Nanobody mutations against a LuxR C-terminal-related transcriptional regulator from Priestia

Target sequence: MDQTEKLLIGIENVLSIASELVDEVSRLKDVEEECRILKEKLFLKQFSKAEKEVFALALDGHSISEMQEILYKAKDTIKMQRRSILQKLNASSMSEAVQQFKNIS

Starting nanobody, numbered sequentially like the target: EVQLVESGGGLVQAGGSLRLSCVASGITIDDDLLAWYRQPPGNERDWVATIFGDNAAYADSVKGRFTVSRDNAKNTLYLQMNSLEPEDTATYYCWDATDGIWGQGTLVTVSS

The two are predicted to dock like this:
């Protein structure tokens, strides 16, 4: 086997290994995405449906006034739901609560 | 199985229009808070529009150009996108916030 043939075999081996590494990186990215999705689901599952709606509007940046208008709810009802969300998250503000969700990714 | 499936994405020239659909199965969306988000390539997911009952709200960047609507009989959420700009290029996701479910996304590419 001459030196040119040995070099070509070596190049083929490197390309094969590179292909396997690319496949493994792709697989790890899929696992990471699935993990993030599951973490988001678990985070939201601790909230009632009404609390999820208030949280979603907080995530969008809506004020309490806007939440009242959108959800057709009294201000005190929204405040109670916000308090319940904060208590479940052991958070001191809605801004902190939103940040906890954003940090999942 | 509970799913949200987006469709209607594609390649469009600047100034053009697209209508995105999000079909729900396994749940009903009648009384749910629904939203569209988008993720530009290499960037974070951004809020686009929200609908609850007859109330809709829009991000400033799309206000006047995009319209969110729903057809409860078809269990479908829509996003009508007009006057598209290259900056609107993103993967668009629908979200049923009330049930905590995301769609898989549909790619919109706006060429200049």
């Amino acid at each position: 086997m001459d030196q040119t043939e040995k070099l070509l075999i070596g190049i083929e081996n490197v390309l094969s290994i590179a292909s396997e590494l690319v496949d493994e990186v792709s697989r790890l990215k899929d696992v990471e995405e699935e993990c993030r999705i599951l973490k988001e689901k678990l985070f939201l599952k601790q909230f009632s449906k009404a609390e999820k709606e208030v949280f979603a509007l907080a995530l969008d940046g809506h004020s309490i006034s806007e939440m009242q208008e959108i959800l057709y709810k009294a201000k005190d009802t929204i405040k109670m739901q916000r308090r319940s969300i904060l208590q479940k998250l052991n958070a001191s503000s809605m801004s902190e609560a939103v940040q906890q969700f954003k940090n999942i990714s | 199985e509970v799913q949200l499936v987006e469709s209607g994405g594609g390649l469009v020239q600047a100034g053009g229009s697209l209508r995105l659909s999000c079909v729900a199965s396994g749940i009903t969306i009648d009384d749910d808070l629904l939203a569209w988000y988008r993720q530009p390539p290499g960037n974070e997911r951004d809020w686009v529009a929200t609908i609850f009952g007859d109330n809709a709200a829009y991000a400033d960047s799309v206000k006047g150009r995009f319209t969110v609507s729903r057809d409860n009989a078809k269990n479908t959420l829509y996003l009508q996108m007009n006057s598209l700009e290259p900056e609107d290029t993103a993967t668009y996701y629908c979200w049923d916030a009330t049930d905590g479910i995301w769609g898989q996304g549909t790619l919109v590419t706006v060429s200049s």

All structures and effects described here are expectations from a computational model, not measurements, and may not reflect real binding.

Trial 1. G100A was a predicted gain for binding. In the binder's CDR3, G100 had only grazed target K41 and K52, whereas alanine rested against target L44 and K52. Its methyl group probably gave the leucine and the aliphatic stem of the lysine some surface to bury, and it may also have stiffened the loop. The gain came even though binder T50 lost its hydrogen bond to target D60 and binder W95 drew away from target A56 and L59. This variant became the incumbent, the best design so far and the base for further mutations.

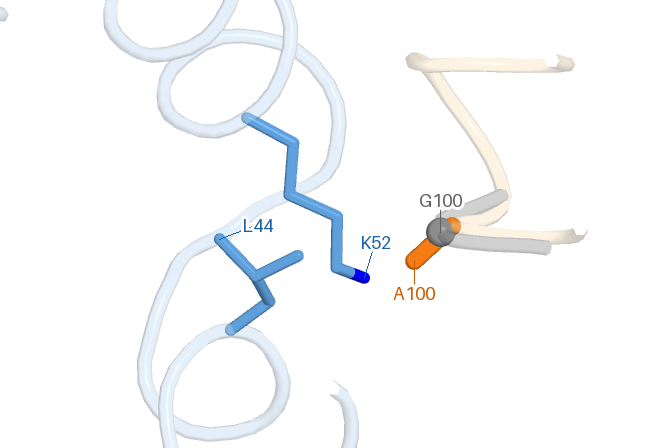
G100A beside target L44 and K52, with the old side chain in gray, the new one in orange and target residues in blue. The close-ups each come from a single predicted structure, whose polar contacts are dashed; the text counts only contacts that most of the models share.

Trial 2. Against the target, the T28D+D32S+F52Y+G53E variant was predicted to perform worse than the incumbent. The CDR1 positions, 28 and 32, made no lasting contact before or after. In CDR2, F52 had lain against target I70, L71 and Y72, where a helix runs into a loop. Tyrosine kept I70 and L71 but let go of Y72, which the binder's new E53 touched instead. Binder T50 also recovered its bond to target D60. The added acids may have been unwelcome on a surface already rich in carboxylates, but no single mutation could be blamed. All were discarded.

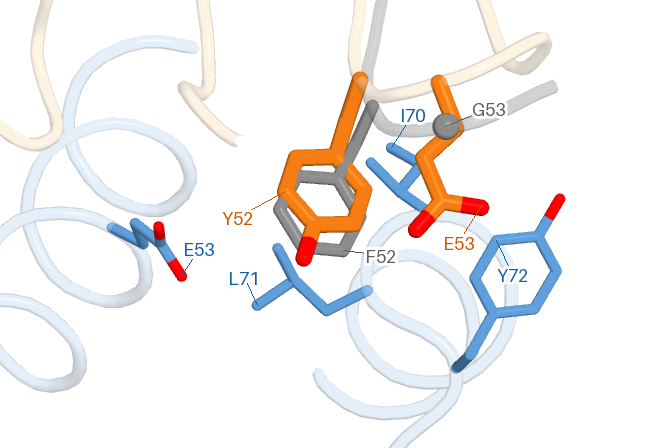
F52Y and G53E with target E53, I70, L71 and Y72.

Trial 3. Predicted engagement of the target by the D54I+N55V+A100W variant waned sharply. Binder position 54 only brushed target Y72 as either residue. N55, however, had hydrogen-bonded to Y72 and to the backbone of target E69 and I70. Valine has no polar side-chain atoms and kept only a nonpolar contact with Y72. In CDR3, tryptophan reached beyond target L44 and K52 to F55, A56, L59 and F101, while binder W95 shifted from target L44 to A56 and binder W47 stopped leaning on target D60. The lost hydrogen bonds and crowding by the large ring were both plausible causes. A wider contact patch was not enough, and the incumbent stayed.

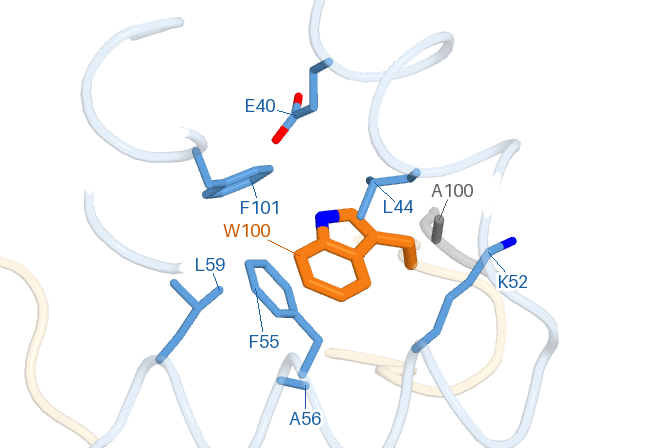
A100W among target E40, L44, K52, F55, A56, L59 and F101.

Trial 4. Summary for F52Q: a large predicted setback. The binder's phenylalanine had spanned target I70, L71 and Y72, and glutamine held on to L71 alone. Because this was a single mutation, it showed that position 52 mattered in its own right. A flexible amide was probably a poor substitute for a flat ring against these largely hydrophobic side chains. F52 was retained.

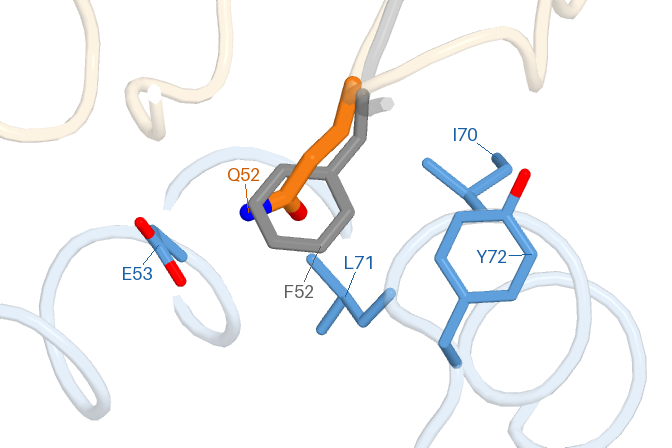
F52Q with target E53, I70, L71 and Y72.

Trial 5. L33Y+T50K+N55P+A97Q was a heavy predicted loss for binding. The model could not place this variant on the target with confidence, so there were no new contacts to read. In the incumbent, binder L33 sat against target E53 and L57, while binder T50 lay at the fringe of target L57 and D60, and binder A97 at the fringe of target K52 and A56. Larger side chains at these positions may not have fitted. Proline also removed the amide through which N55 bonded to the target's E69–Y72 stretch. Nothing was carried forward.

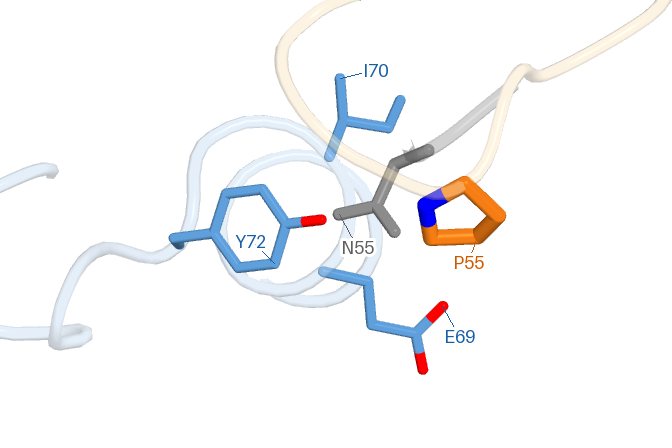
N55P, laid onto the earlier design's pose, near target E69, I70 and Y72.

Trial 6. Against the target, the D54L+N55E+A97D variant was expected to do far worse than the incumbent. Again no dependable binding geometry emerged. Binder D54 and A97 had made only glancing contacts, so N55 was the most involved of the residues replaced. Its amide could donate hydrogen bonds to the backbone carbonyls of target E69 and I70, which a charged glutamate cannot do. Aspartate at 97 may also have been costly to bury beside target A56. These remained inferences, and the set was dropped.

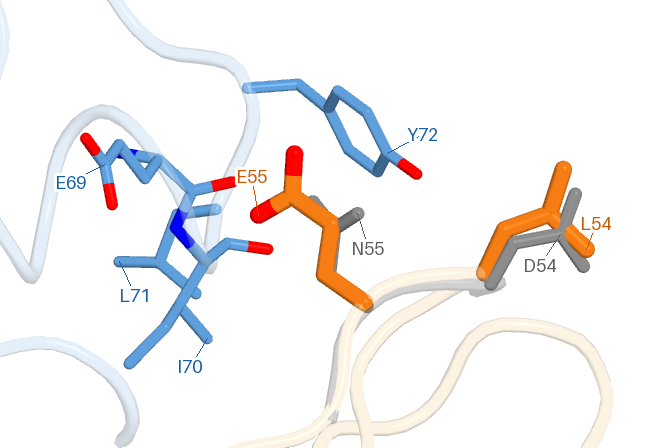
N55E and D54L, laid onto the earlier design's pose, near target E69, I70, L71 and Y72.

Trial 7. Modelled engagement by the D31E+F52W+N55S+A100P variant fell steeply. No reliable complex was found. Binder D31 had scarcely reached target E53, but the other mutations altered working contacts at both ends of the interface. Tryptophan may have been too bulky for the spot F52 occupied on target I70, L71 and Y72, serine shortened the polar side chain at 55, and proline may have distorted CDR3 beside target L44 and K52. Their effects could not be separated, and the incumbent stood.

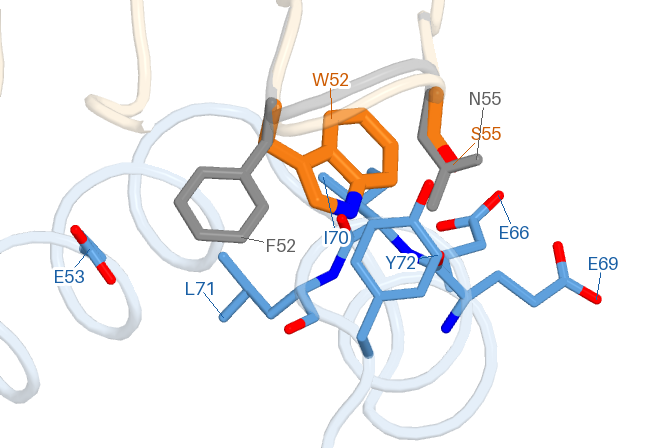
F52W and N55S, laid onto the earlier design's pose, with target E53, E66, E69, I70, L71 and Y72.

Trial 8. Summary for T98Y: a predicted setback. Like threonine, tyrosine at this CDR3 position lay against target K49 and E53 and hydrogen-bonded to E53. It even added a backbone hydrogen bond with target K52, and the binder gained some contacts elsewhere, including the bond from T50 to target D60. Its neighbors paid, though. Binder D99 lost its salt bridge to target K49, and binder W95 and A100 both came off target L44. The larger ring apparently shifted the loop away from that leucine, so T98 was kept.

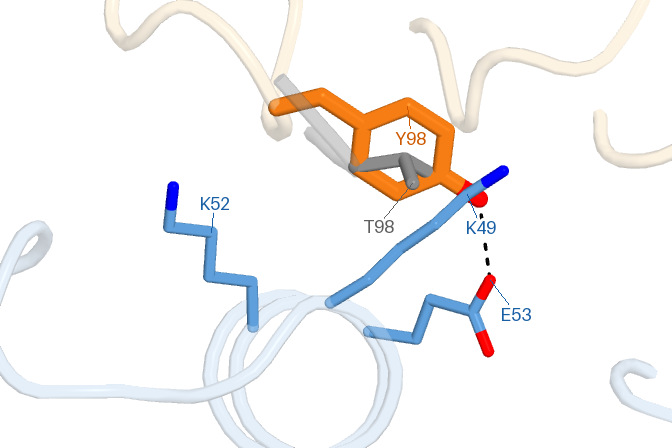
T98Y with target K49, K52 and E53.

Trial 9. D31I+F52M+D54Y+A100K was a large loss for predicted binding. The model settled on no trustworthy arrangement of the two proteins. Binder D31 and D54 had been marginal, near target E53 and Y72 respectively. Methionine removed the ring at 52, as glutamine had in trial 4, and lysine at 100 would have brought a long, positive side chain up to target L44 and the equally positive K52. Either could have done harm. The incumbent was unchanged.

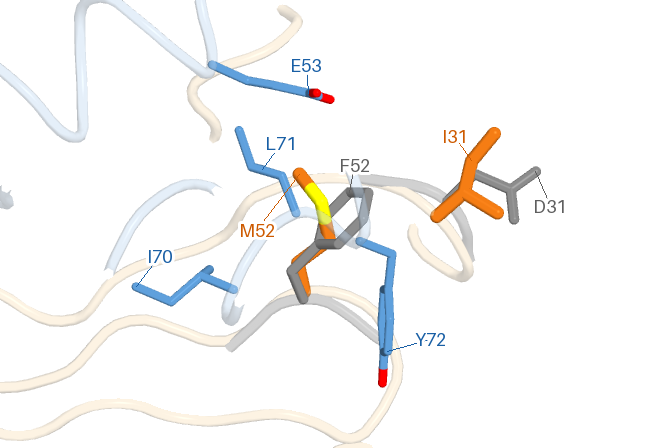
F52M and D31I, laid onto the earlier design's pose, near target E53, I70, L71 and Y72.

Trial 10. Against the target, the F52Y+A56T+D99N variant was predicted to outperform the incumbent. Binder Y52 covered target I70 and L71 but not Y72, as in trial 2, and binder position 56 had no persistent contact as alanine or threonine. In CDR3, the salt bridge from D99 to target K49 became a hydrogen bond from N99. These contacts did not explain the improvement, although shedding a negative charge near an acidic surface might have helped. F52Y had now appeared in both a losing and a winning set, so its own effect was unresolved. All three mutations went into the new incumbent.

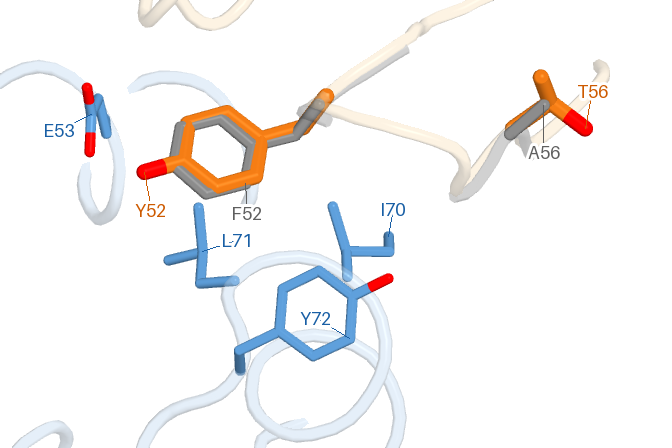
F52Y and A56T with target E53, I70, L71 and Y72.

Trial 11. Predicted engagement by the D30S+Y52H+N55S+A57L variant intensified. Binder H52 lay against target I70, L71 and Y72, hydrogen-bonded to the backbone of I70 and made a backbone hydrogen bond with Y72. Binder S55 gave up asparagine's bonds to the E69 and I70 backbone, but stayed against I70, kept a bond to Y72 and added a backbone bond there. Binder D54 also formed a backbone bond with Y72, and binder L33 reached target L71. Leucine at binder position 57 settled onto target H62 and I70, which alanine had hardly reached, while position 30 stayed out of contact. The smaller residues at 52 and 55 probably let CDR2 sit closer to the target, though the credit belonged to the set. This became the incumbent, and it showed that N55S, part of the failure in trial 7, could work in other company.

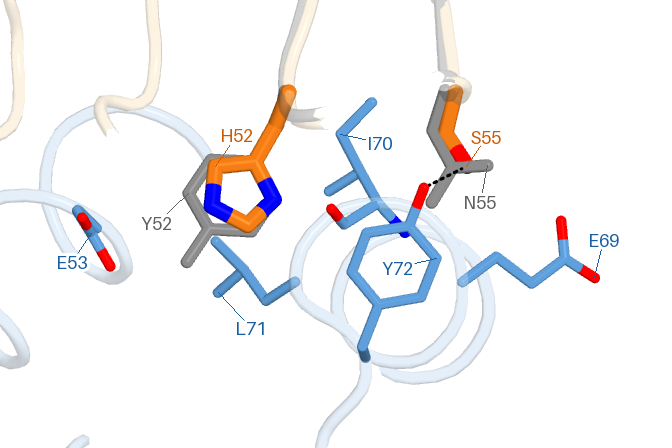
Y52H and N55S with target E53, E69, I70, L71 and Y72.

Trial 12. Summary for H52Y+G53N+S55N: a setback in the prediction. Restoring tyrosine and asparagine brought back the older pattern, with binder N55 bonded to the backbone of target E69 and I70 and binder Y52 touching only I70 and L71. The backbone bonds from binder positions 52, 54 and 55 to target Y72 disappeared, as did the bond from 52 to I70 and the contact of binder L33 with L71. Binder N53 skimmed Y72 much as glycine had. A new contact between binder T50 and target I70 evidently did not make up for the lost network, and the variant was set aside.

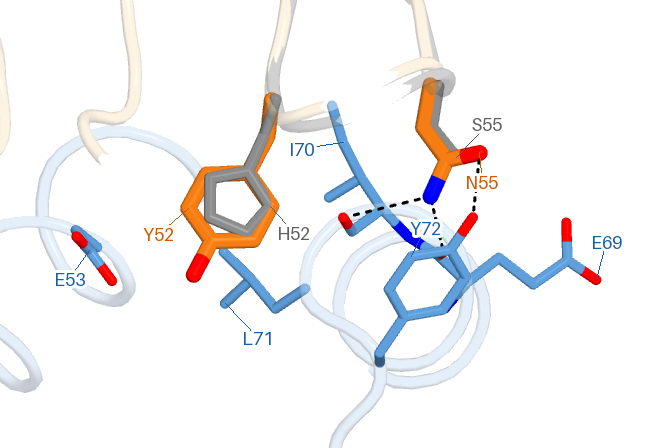
S55N and H52Y with target E53, E69, I70, L71 and Y72.

Trial 13. H52F was a severe predicted loss for binding. Phenylalanine still covered target I70, L71 and Y72, but it has no ring nitrogen to bond with the I70 backbone. The backbone bonds from binder positions 52, 54 and 55 to Y72 vanished too, and binder L33 left target L71. This single mutation isolated the value of histidine in this background. Together with F52Q, it suggested that neither polarity nor a ring alone was ideal, and that a compact ring able to hydrogen-bond held the neighboring loop in place. H52 stayed.

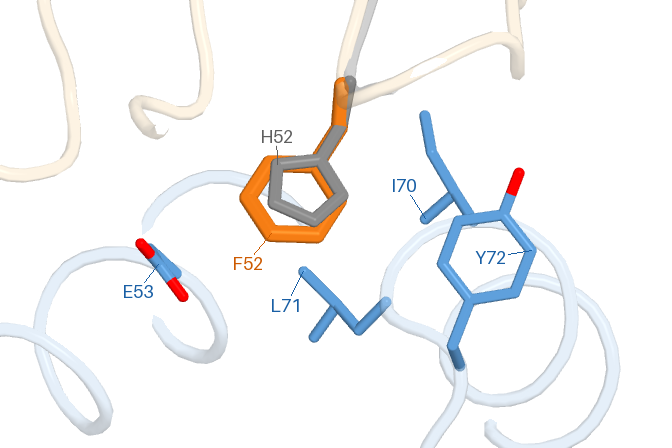
H52F with target E53, I70, L71 and Y72.

Trial 14. Against the target, the L33I+L57N+A97L+T98S variant was computed to fare far worse than the incumbent. Its placement was too uncertain to assign contacts. Binder L33 had nestled against target E53, L57 and L71, and isoleucine branches at a different carbon. Asparagine at binder position 57 replaced the hydrophobic cover over target H62 and I70. In CDR3, leucine added bulk near target K52 and A56, while serine removed a methyl group beside target K49 and E53. Several fits were probably disturbed together, and none of the mutations was kept.

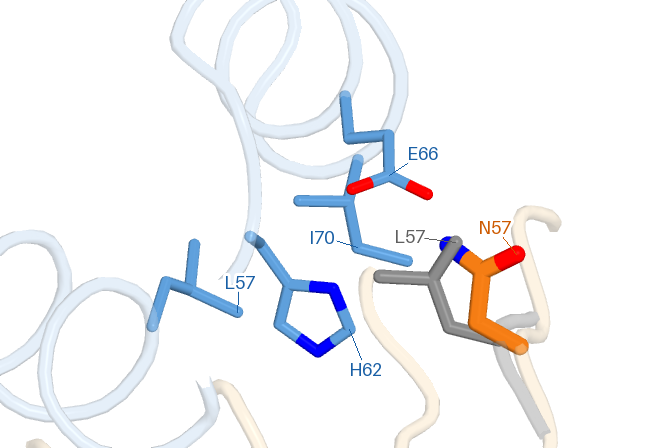
Binder L57N, laid onto the earlier design's pose, near target L57, H62, E66 and I70.

Trial 15. Engagement by the H52Y+G53E+S55N variant was predicted to weaken greatly. Binder Y52 touched target I70, L71 and Y72, the binder's E53 leaned on Y72, and binder N55 bonded to the E69 and I70 backbone. As in trial 12, the backbone bonds to Y72 and the contact of binder L33 with L71 were lost, and here binder Y37 also eased away from target D60. The two variants differed only at position 53, so the steeper fall pointed to glutamate being less suitable than asparagine there, perhaps because of its charge. The incumbent remained.

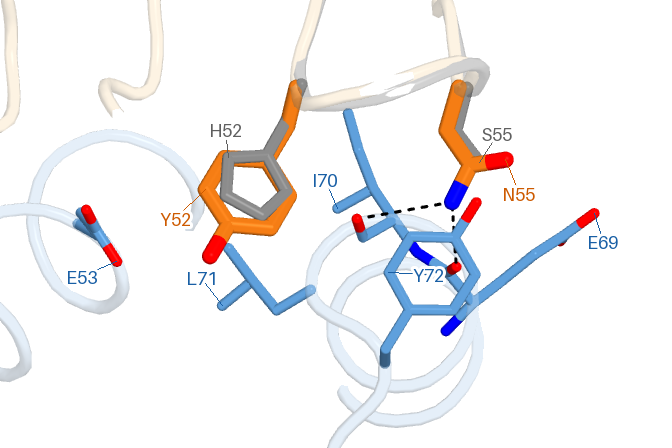
H52Y and S55N with target E53, E69, I70, L71 and Y72.

Trial 16. Summary for L33I+G53I+D54M+S55L: a major predicted setback. The model offered no convincing docked structure. Binder G53, D54 and S55 formed a small, polar turn beside target Y72, with D54 and S55 hydrogen-bonded to it. Three bulky hydrophobic residues probably crowded or reshaped that turn, and leucine removed the hydroxyl at 55. L33I may have contributed as well, but it was never tried alone. The variant was discarded.

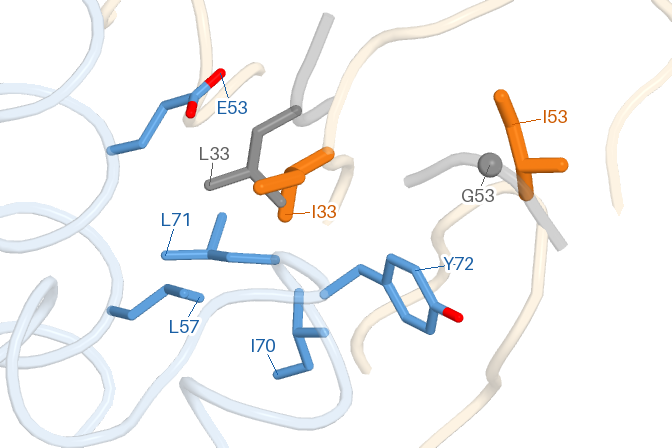
L33I and G53I, laid onto the earlier design's pose, near target E53, L57, I70, L71 and Y72.

The best design overall came from trial 11 and carried D30S+F52H+N55S+A56T+A57L+D99N+G100A relative to the start. It was predicted to bind far better than the starting nanobody, with a confidently modelled interface.

Final sequence: EVQLVESGGGLVQAGGSLRLSCVASGITISDDLLAWYRQPPGNERDWVATIHGDSTLYADSVKGRFTVSRDNAKNTLYLQMNSLEPEDTATYYCWDATNAIWGQGTLVTVSS

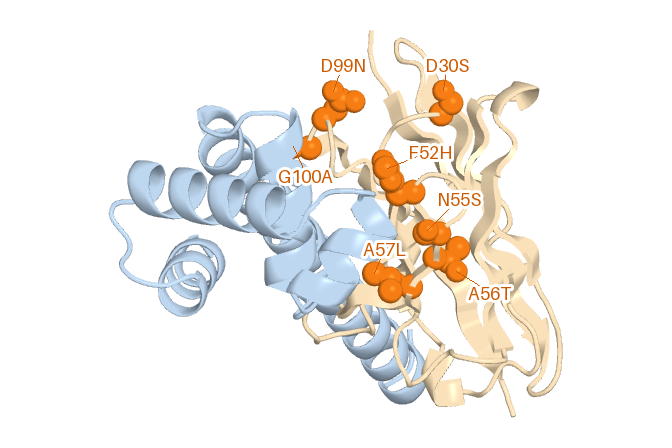
The whole final complex, with the target in pale blue, the binder in pale orange and the side chains that differ from the start as orange spheres.

For this target, the predictions favored a close-fitting CDR2 along target I70, L71 and Y72. The clearest preference was for histidine at binder position 52, which combined ring contact with a hydrogen bond to the I70 backbone. It was accompanied by glycine at 53, backbone bonding from D54, a small polar serine at 55 and a hydrophobic leucine at 57 over target H62 and I70, although those were only assessed in combinations.

In CDR3, the predictions favored modest side chains: alanine at 100, sharing target L44 with binder W95, and threonine at 98, bonded to target E53. A neutral N99 was sufficient opposite target K49. Between the loops, binder L33 supplied nonpolar contact with target E53, L57 and L71. The framework took part too, with binder Y37 bonded to target D60, W47 against D60 and H62, and R45 paired with target E33, though these residues were never mutated.

The predictions argued against losing the ring or its hydrogen bond at binder position 52, placing glutamate at 53, or putting a bulky aromatic at 98. Every set with a nonpolar or acidic residue at 55, or with tryptophan, proline or lysine at 100, also fared badly. Extra contact from a larger side chain tended not to pay when it cost the neighboring residues their hold on the target.